Client: The target is an RNA polymerase sigma factor from Bacillales: MTRREHIEEWFVRYSDDIYKFLVYYTRNRDVEDLVQEVFMKAIRGYEKYEGRAQPKTWLFSIARNTAIDHERKKRYLSWLPDTWLKQIKSPDGTPEEIVGKQEENQLLYASVQRLKPSYREVVILRGIKGLSPSETAEILQWSESKVNTTLHRALKTLQKSLGKETDVDGVINRVI

The starting design is a 75-residue minibinder: MDEATRRRIERAARRLAFAVRALYVIDLEDSGGKTPEEIIASLVEFLARARERLEEEFSPDEIERIMEEAARQLQ

Computed backbone of the complex, before any changes:
């Protein structure tokens, strides 16, 4: 496949999944600019992808790094006086506005946002269809064993947040 | 139309317009060179595929709004 054919396929097949990853990973109200940044990085760095076996995992690795960098920049903003932050922008997106009005969606979003980053990453990638444990390990740069262990712990934490009768795997697969 | 729906439409339109622009630039840069007619045909084919994906989430009316807004952004 050519660069043109790969980029088109990635837009068609993966742009929604990249968006979902960024929404659940970041607390940003407008992640569409981040989606565009991910694809611009993929286009500019396409030669580095050349010869790699897994276009999906490479694209998600870019998304992950973009999200991490974005969160670091938000951390710098927290050092500034509150009066300056009010002049720039306050976070005013609600869970309803970000993930819709369904109560299940809002509860999952809030619960995922409370997870520490490593738990959050593995839960989000768990919910994205078509990603195997080995692909998740490649994206995170972990062993498959660490992926499985971390996911188990993250699901237990989510179980406590969502209630003991909730099918956590079912909610993740249905919502994400 | 409520605000959440308006935001979903705007988001989809921004992504679509960005994708069309990016693919157009790639087509212009290809050393093998597509004719203008080949570039247009390729973008129309992409738009058809993109519309099929949008049908999974959006009503026909919402899709028309997405396409109109994307076209406006490409002007």
């Amino acid at each position: 496949m050519t660069r043109r054919e790969h980029i088109e396929e990635w837009f068609v097949r993966y742009s929604d999944d990249i968006y979902k990853f960024l929404v659940y990973y970041t607390r940003n109200r407008d992640v569409e600019d981040l989606v565009q940044e991910v694809f611009m990085k993929a286009i500019r760095g396409y030669e580095k992808y050349e010869g790699r076996a897994q276009p999906k995992t490479w694209l998600f690795s870019i998304a992950r790094n973009t999200a991490i960098d974005h969160e670091r920049k938000k951390r710098y903003l927290s050092w500034l006086p509150d009066t300056w932050l009010k002049q720039i922008k306050s976070p005013d997106g609600t869970p309803e506005e970000i993930v819709g009005k369904q109560e299940e969606n809002q509860l999952l979003y809030a619960s995922v946002q409370r997870l520490k980053p490593s738990y959050r990453e593995v839960v989000i990638l768990r919910g994205i269809k078509g990603l195997s444990p080995s692909e998740t390990a490649e994206i995170l740069q972990w062993s498959e064993s660490k992926v499985n262990t971390t996911l188990h712990r993250a699901l237990k934490t989510l179980q406590k947040s969502l209630g003991k009768e909730t099918d956590v795997d079912g909610v993740i697969n249905r919502v994400i | 139309m409520d605000e959440a729906t308006r935001r979903r439409i705007e988001r989809a339109a921004r992504r679509l317009a960005f994708a069309v622009r990016a693919l157009y630039v790639i087509d212009l840069e290809d050393s093998g060179g597509k004719t203008p007619e080949e570039i247009i045909a390729s973008l129309v084919e992409f738009l058809a595929r993109a519309r099929e994906r949008l049908e999974e989430e959006f009503s026909p009316d919402e899709i028309e709004r997405i396409m109109e807004e994307a076209a406006r952004q490409l002007q």

Where do they meet?

Consultant: On a mostly helical surface of the target, where hydrophobic I7, F11, V12, F39, M40 and I43 lie among charged residues such as R3, R4, E8, D16, E32 and D33. The binder's first helix makes most of the contacts, with its second alongside. All the structures here are computed, and each mutation's effect is read from a model's rating of the interface, with nothing measured.

Client: The first trial is L23V+L43W. Binder L23, in helix 1, packs against target R4, I7 and E8, while L43, in helix 2, only grazes R4. What happens?

Consultant: Predicted affinity is far lower than for the start, and the model cannot place the binder with confidence. Valine may be too short, or tryptophan too bulky; the pair doesn't say which.

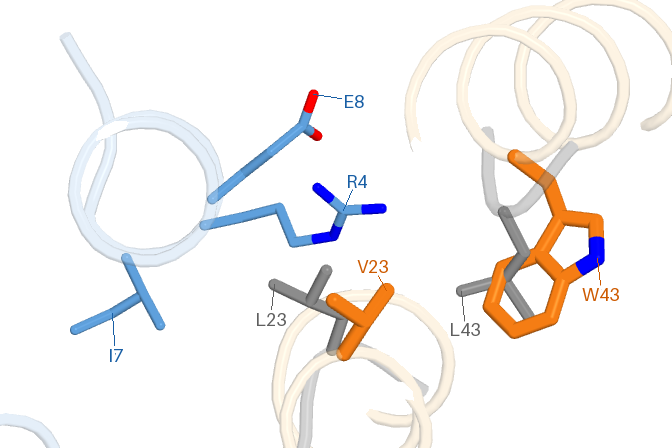
L23V+L43W overlaid on the earlier pose near target R4, I7 and E8, with old side chains gray, new ones orange and target residues blue. In every panel, a dashed line is a polar contact in that particular model; some don't hold up in repeat predictions, and the text doesn't count them.

Client: What about L23W+I26A? Binder I26 sits a turn beyond L23, against target R3, R4, I7 and I43.

Consultant: It scores far below the start, with no reliable pose. Both residues cover target I7, so enlarging one and trimming the other plausibly spoils a close fit.

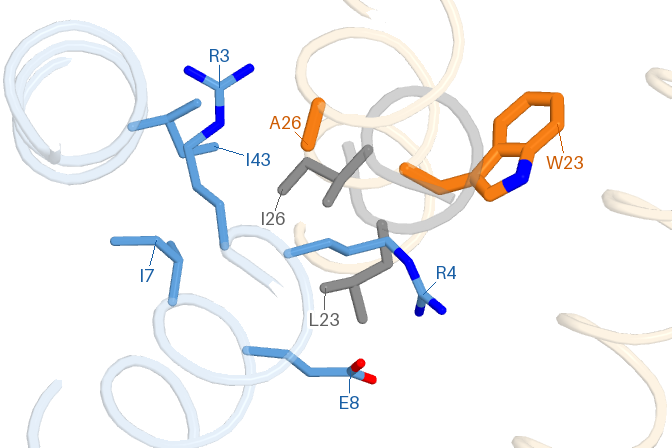
L23W+I26A beside target R3, R4, I7, E8 and I43.

Client: And L23V+R53K? Binder R53, in helix 2, lies against target V12 and hydrogen-bonds to its backbone.

Consultant: The predicted effect is strongly negative, and the docking is uncertain. Lysine keeps the charge, whereas valine shortens the side chain and suits a helix less well. I suspect L23V, though it isn't isolated.

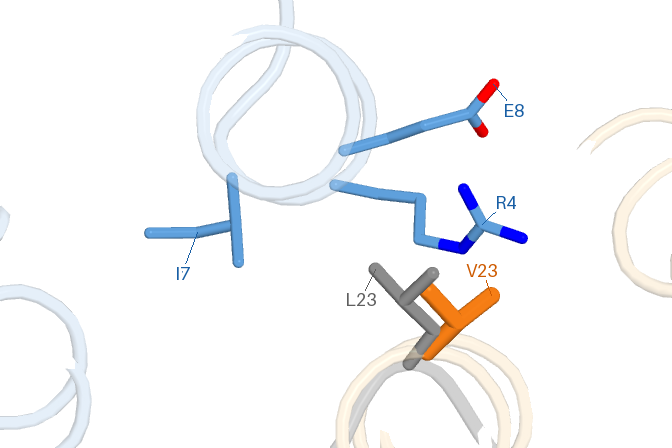
L23V overlaid on the earlier pose near target R4, I7 and E8.

Client: Next is L23I+D27S. Binder D27 packs against target R4 and forms a salt bridge with it.

Consultant: This falls far below the start, without a trustworthy pose. Isoleucine has leucine's size but branches nearer the backbone, and serine has no charge to offer target R4. Either could be costly.

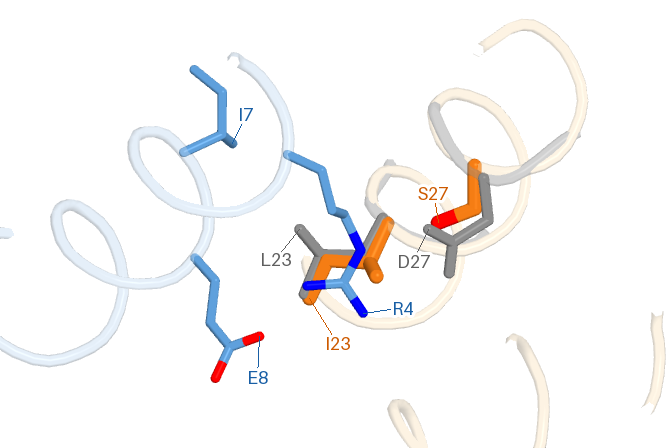
L23I+D27S overlaid on the earlier pose near target R4, I7 and E8.

Client: How about F18H+R49S? Binder F18, in helix 1, contacts target F11, Q36, F39 and M40. R49, in helix 2, pairs with target E8 and E9 and rests on V12.

Consultant: Predicted affinity is much lower, and no convincing complex emerges. Histidine is a smaller, more polar ring for a largely oily patch, and serine cannot form salt bridges. Both may contribute.

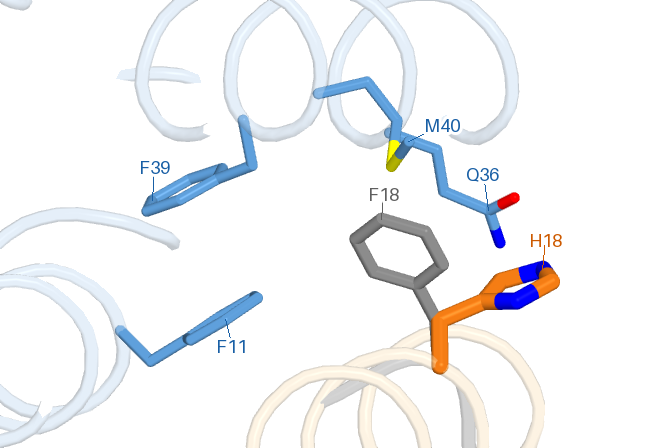
F18H overlaid on the earlier pose near target F11, Q36, F39 and M40.

Client: What does L23E do alone, replacing the leucine against target R4, I7 and E8?

Consultant: It scores far below the start and leaves the placement in doubt. Here position 23 is responsible. Although target R4 is positive, a carboxylate would also sit beside hydrophobic I7 and negative E8, probably a poor exchange for leucine's packing.

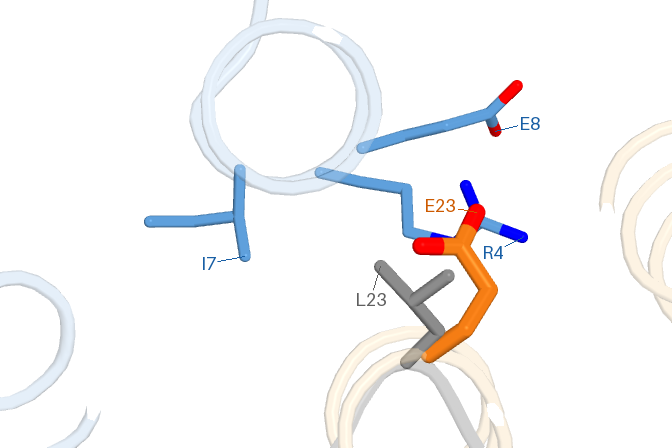
L23E overlaid on the earlier pose near target R4, I7 and E8.

Client: And L23D+F46N? Binder F46, in helix 2, packs against target E8 and V12.

Consultant: The predicted effect is heavily negative, with no dependable pose. Both helices trade a hydrophobic contact for a short polar group. Aspartate may share glutamate's problem, so the cost of F46N is unknown.

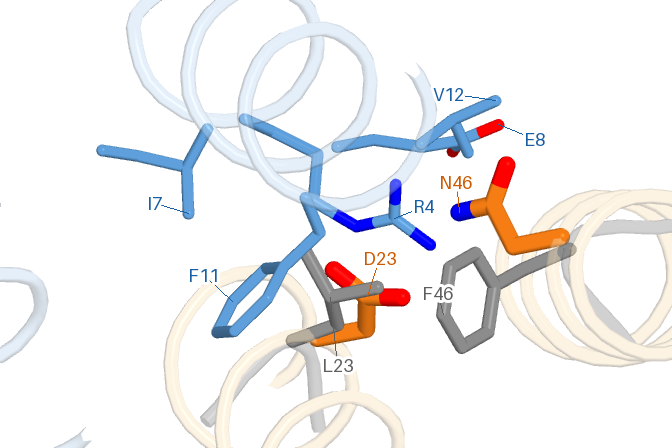
L23D+F46N overlaid on the earlier pose near target R4, I7, E8, F11 and V12.

Client: What about R53I, at the arginine that hydrogen-bonds to the backbone of target V12?

Consultant: Predicted affinity is essentially unchanged, so the start remains the running best. Isoleucine gives up the hydrogen bond but still packs against V12. That suggests the bond is dispensable, and adds to my suspicion of L23V in the R53K pair.

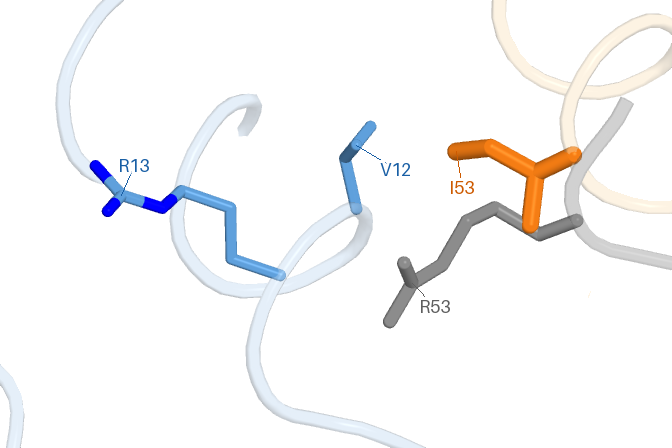
R53I beside target V12 and R13.

Client: Then F18L+L23R, changing the binder's contacts with target F11 and M40 at one position, and R4, I7 and E8 at the other?

Consultant: It scores below the start, though less drastically than the earlier L23 variants. The pose is unreliable, so contacts cannot explain the milder drop. Losing the ring could hurt, as could placing a positive charge beside target R4.

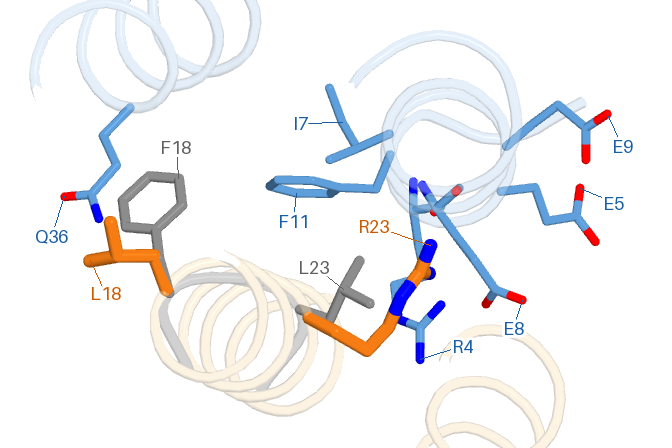
F18L+L23R overlaid on the earlier pose near target R4, I7, E8, F11 and Q36.

Client: Next, R15H+A19G, both in helix 1. Binder R15 packs against target S15 and E32 and forms salt bridges with D16 and E32. A19 touches target F11.

Consultant: Predicted affinity is far lower, and the model finds no settled arrangement. Histidine is shorter and mostly uncharged, so it likely misses those acids. Glycine removes a methyl group and tends to loosen helices.

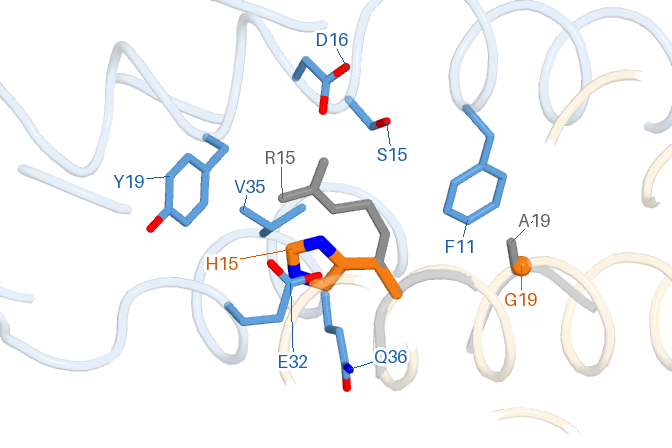
R15H+A19G overlaid on the earlier pose near target F11, S15, D16 and E32.

Client: What about L43A, at the binder leucine that grazes target R4?

Consultant: The predicted effect is positive, and this becomes the running best. Alanine still only brushes R4, while binder R15 gains packing against target Y19. A smaller side chain might let the helices settle differently, but the local contacts don't explain the gain.

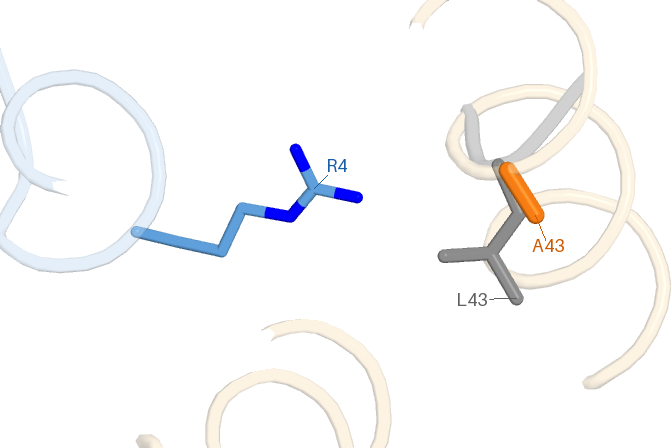
L43A beside target R4.

Client: On that background, Q73E? Binder Q73 is in helix 3, with no lasting target contact.

Consultant: It scores level with the running best and isn't kept. Glutamate also stays clear of the target. Binder D2 and R49 lose salt bridges to target K101 and E9, respectively, and binder R15 leaves target Y19, so those contacts seem to matter little.

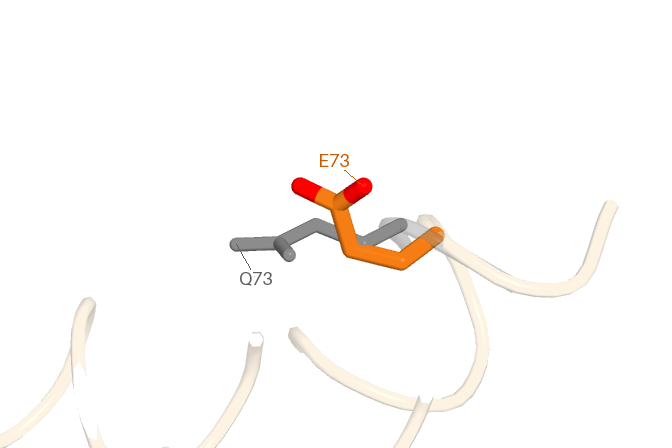
Q73E, with no target residue close enough to draw.

Client: And R15D+D27F? Binder R15 now touches target S15, D16, Y19 and E32, and D27 pairs with target R4.

Consultant: The predicted effect is strongly negative, with no credible pose. Aspartate would face the target's acids with a like charge, and phenylalanine cannot keep the salt bridge to R4. Charge pairing probably suffers at both places.

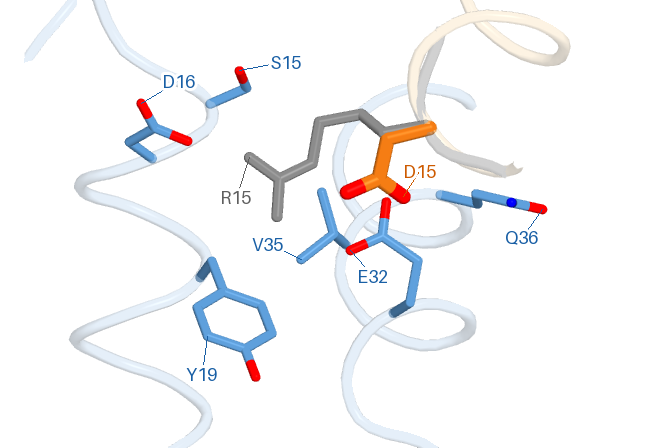
R15D overlaid on the earlier pose near target S15, D16, Y19 and E32.

Client: How about S31Y+E69R? Binder S31 is in a loop and E69 in helix 3, neither in steady contact with the target.

Consultant: Predicted affinity is higher, and both mutations join the running best. Neither new residue engages the target. Binder R7 gains packing against target G93, and the same contacts disappear as with Q73E. That explains little, and neither mutation can be credited alone.

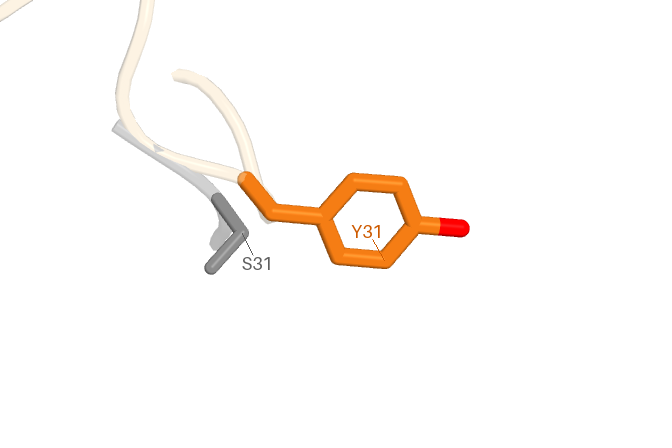
S31Y, with no target residue close enough to draw.

Client: Next is R21A+A50F. Binder R21 is in helix 1 and A50 in helix 2, both without a stable target contact.

Consultant: The pair scores above the running best and is carried forward. A21 stays out of contact, while F50 brushes target F11. Binder R15 gains a hydrogen bond to target S15, though binder R7 leaves target G93 and binder F18 leaves target F39. The new ring may extend the hydrophobic surface, but its contact is faint and R21A could matter too.

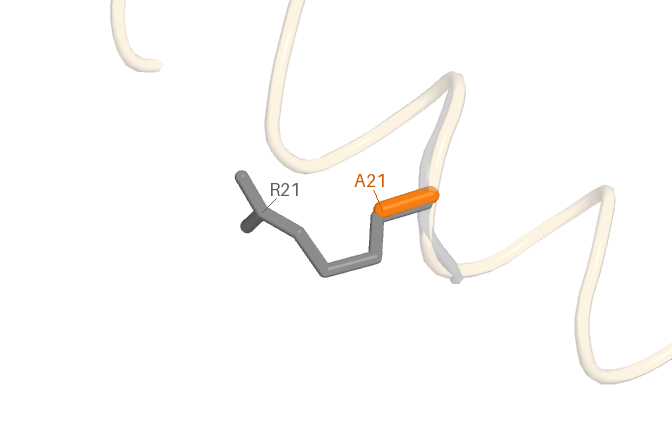
R21A, with no target residue close enough to draw.

Client: What about R15M? That arginine now hydrogen-bonds to target S15, forms a salt bridge with E32 and packs against both.

Consultant: Predicted affinity is lower than for the running best. Methionine packs against target F11, S15 and V35 but makes neither polar bond. Binder R14 switches a salt bridge from target D33 to E32, and binder R49 leaves target V12. Binder L23 and F50 gain packing on target F11 and V12, respectively, yet this apparently cannot replace arginine's charge and hydrogen bonding.

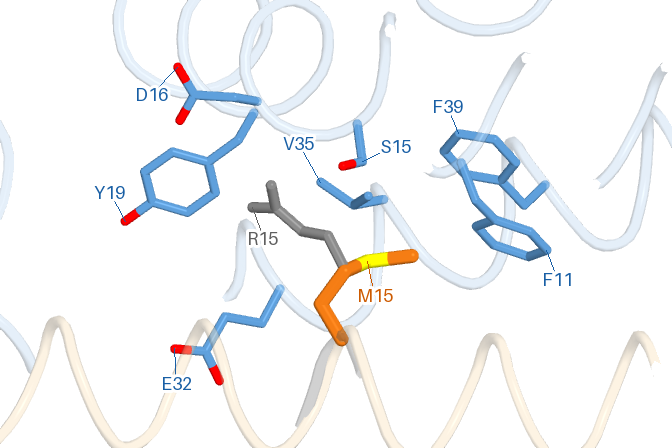
R15M beside target F11, S15, E32 and V35.

Client: And E3D? Binder E3, early in helix 1, sits near the like charge of target E97.

Consultant: The predicted effect is neutral, and the running best stands. The shorter aspartate has no steady target contact, so any repulsion it relieves was probably minor.

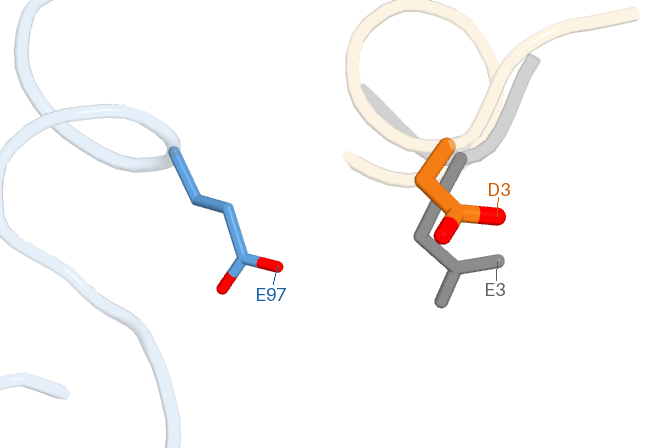
E3D beside target E97.

Client: What of A4V+R11N, both in helix 1? Binder A4 has no regular target contact. R11 hydrogen-bonds to target Y19 and packs against Y19 and E32.

Consultant: It scores far below the running best. The pose shifts, with binder V4 against target E97 and K101, and N11 touching E32 but not Y19. Binder F50 gains packing on target F11, but binder R14 loses target D33 and binder R15 loses target S15. Asparagine may be too short for Y19, or valine may push the helix aside.

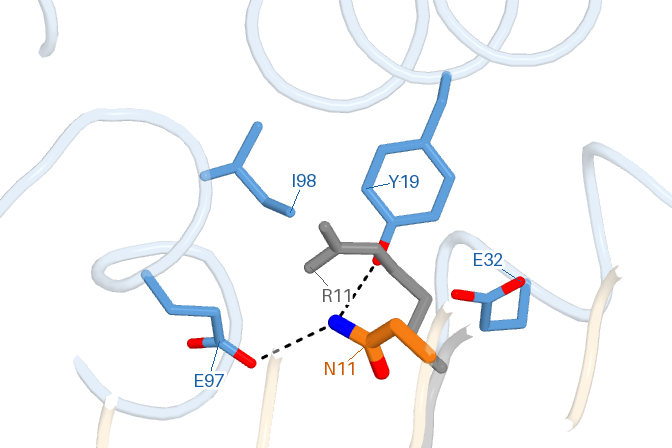
A4V+R11N beside target Y19, E32, E97 and I98.

Client: Which design is best overall?

Consultant: The one carrying R21A+S31Y+L43A+A50F+E69R, which scores far above the start and has a confidently predicted interface: MDEATRRRIERAARRLAFAVAALYVIDLEDYGGKTPEEIIASAVEFLARFRERLEEEFSPDEIERIMERAARQLQ

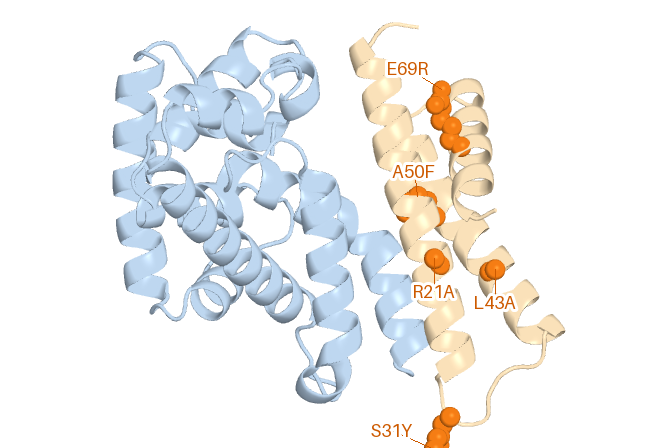
The final complex, with the target pale blue, the binder pale orange and side chains that differ from the start as orange spheres.

Client: So what does this target want from a binder?

Consultant: The predictions favor a first helix with hydrophobic contacts flanked by complementary charges. The clearest preferences, each backed by a single mutation, are binder L23 against target R4, I7 and E8, and binder R15 at target S15 and E32.

Evidence from pairs also favors keeping binder F18 and A19 on target F11, hydrophobic I26 on target I7 and I43, acidic D27 at target R4, and a long R11 at target Y19. In helix 2, it favors aromatic F46 and positive R49 by target E8 and V12.

Binder position 43 does better with alanine than leucine, and 53 accepts isoleucine. A21, Y31, F50 and R69 are favored only as the pairs in which they arrive. The predictions argue against replacing binder L23, especially with an acid, against removing the positive charge at 15, and against trading the salt bridges around the hydrophobic patch for extra packing.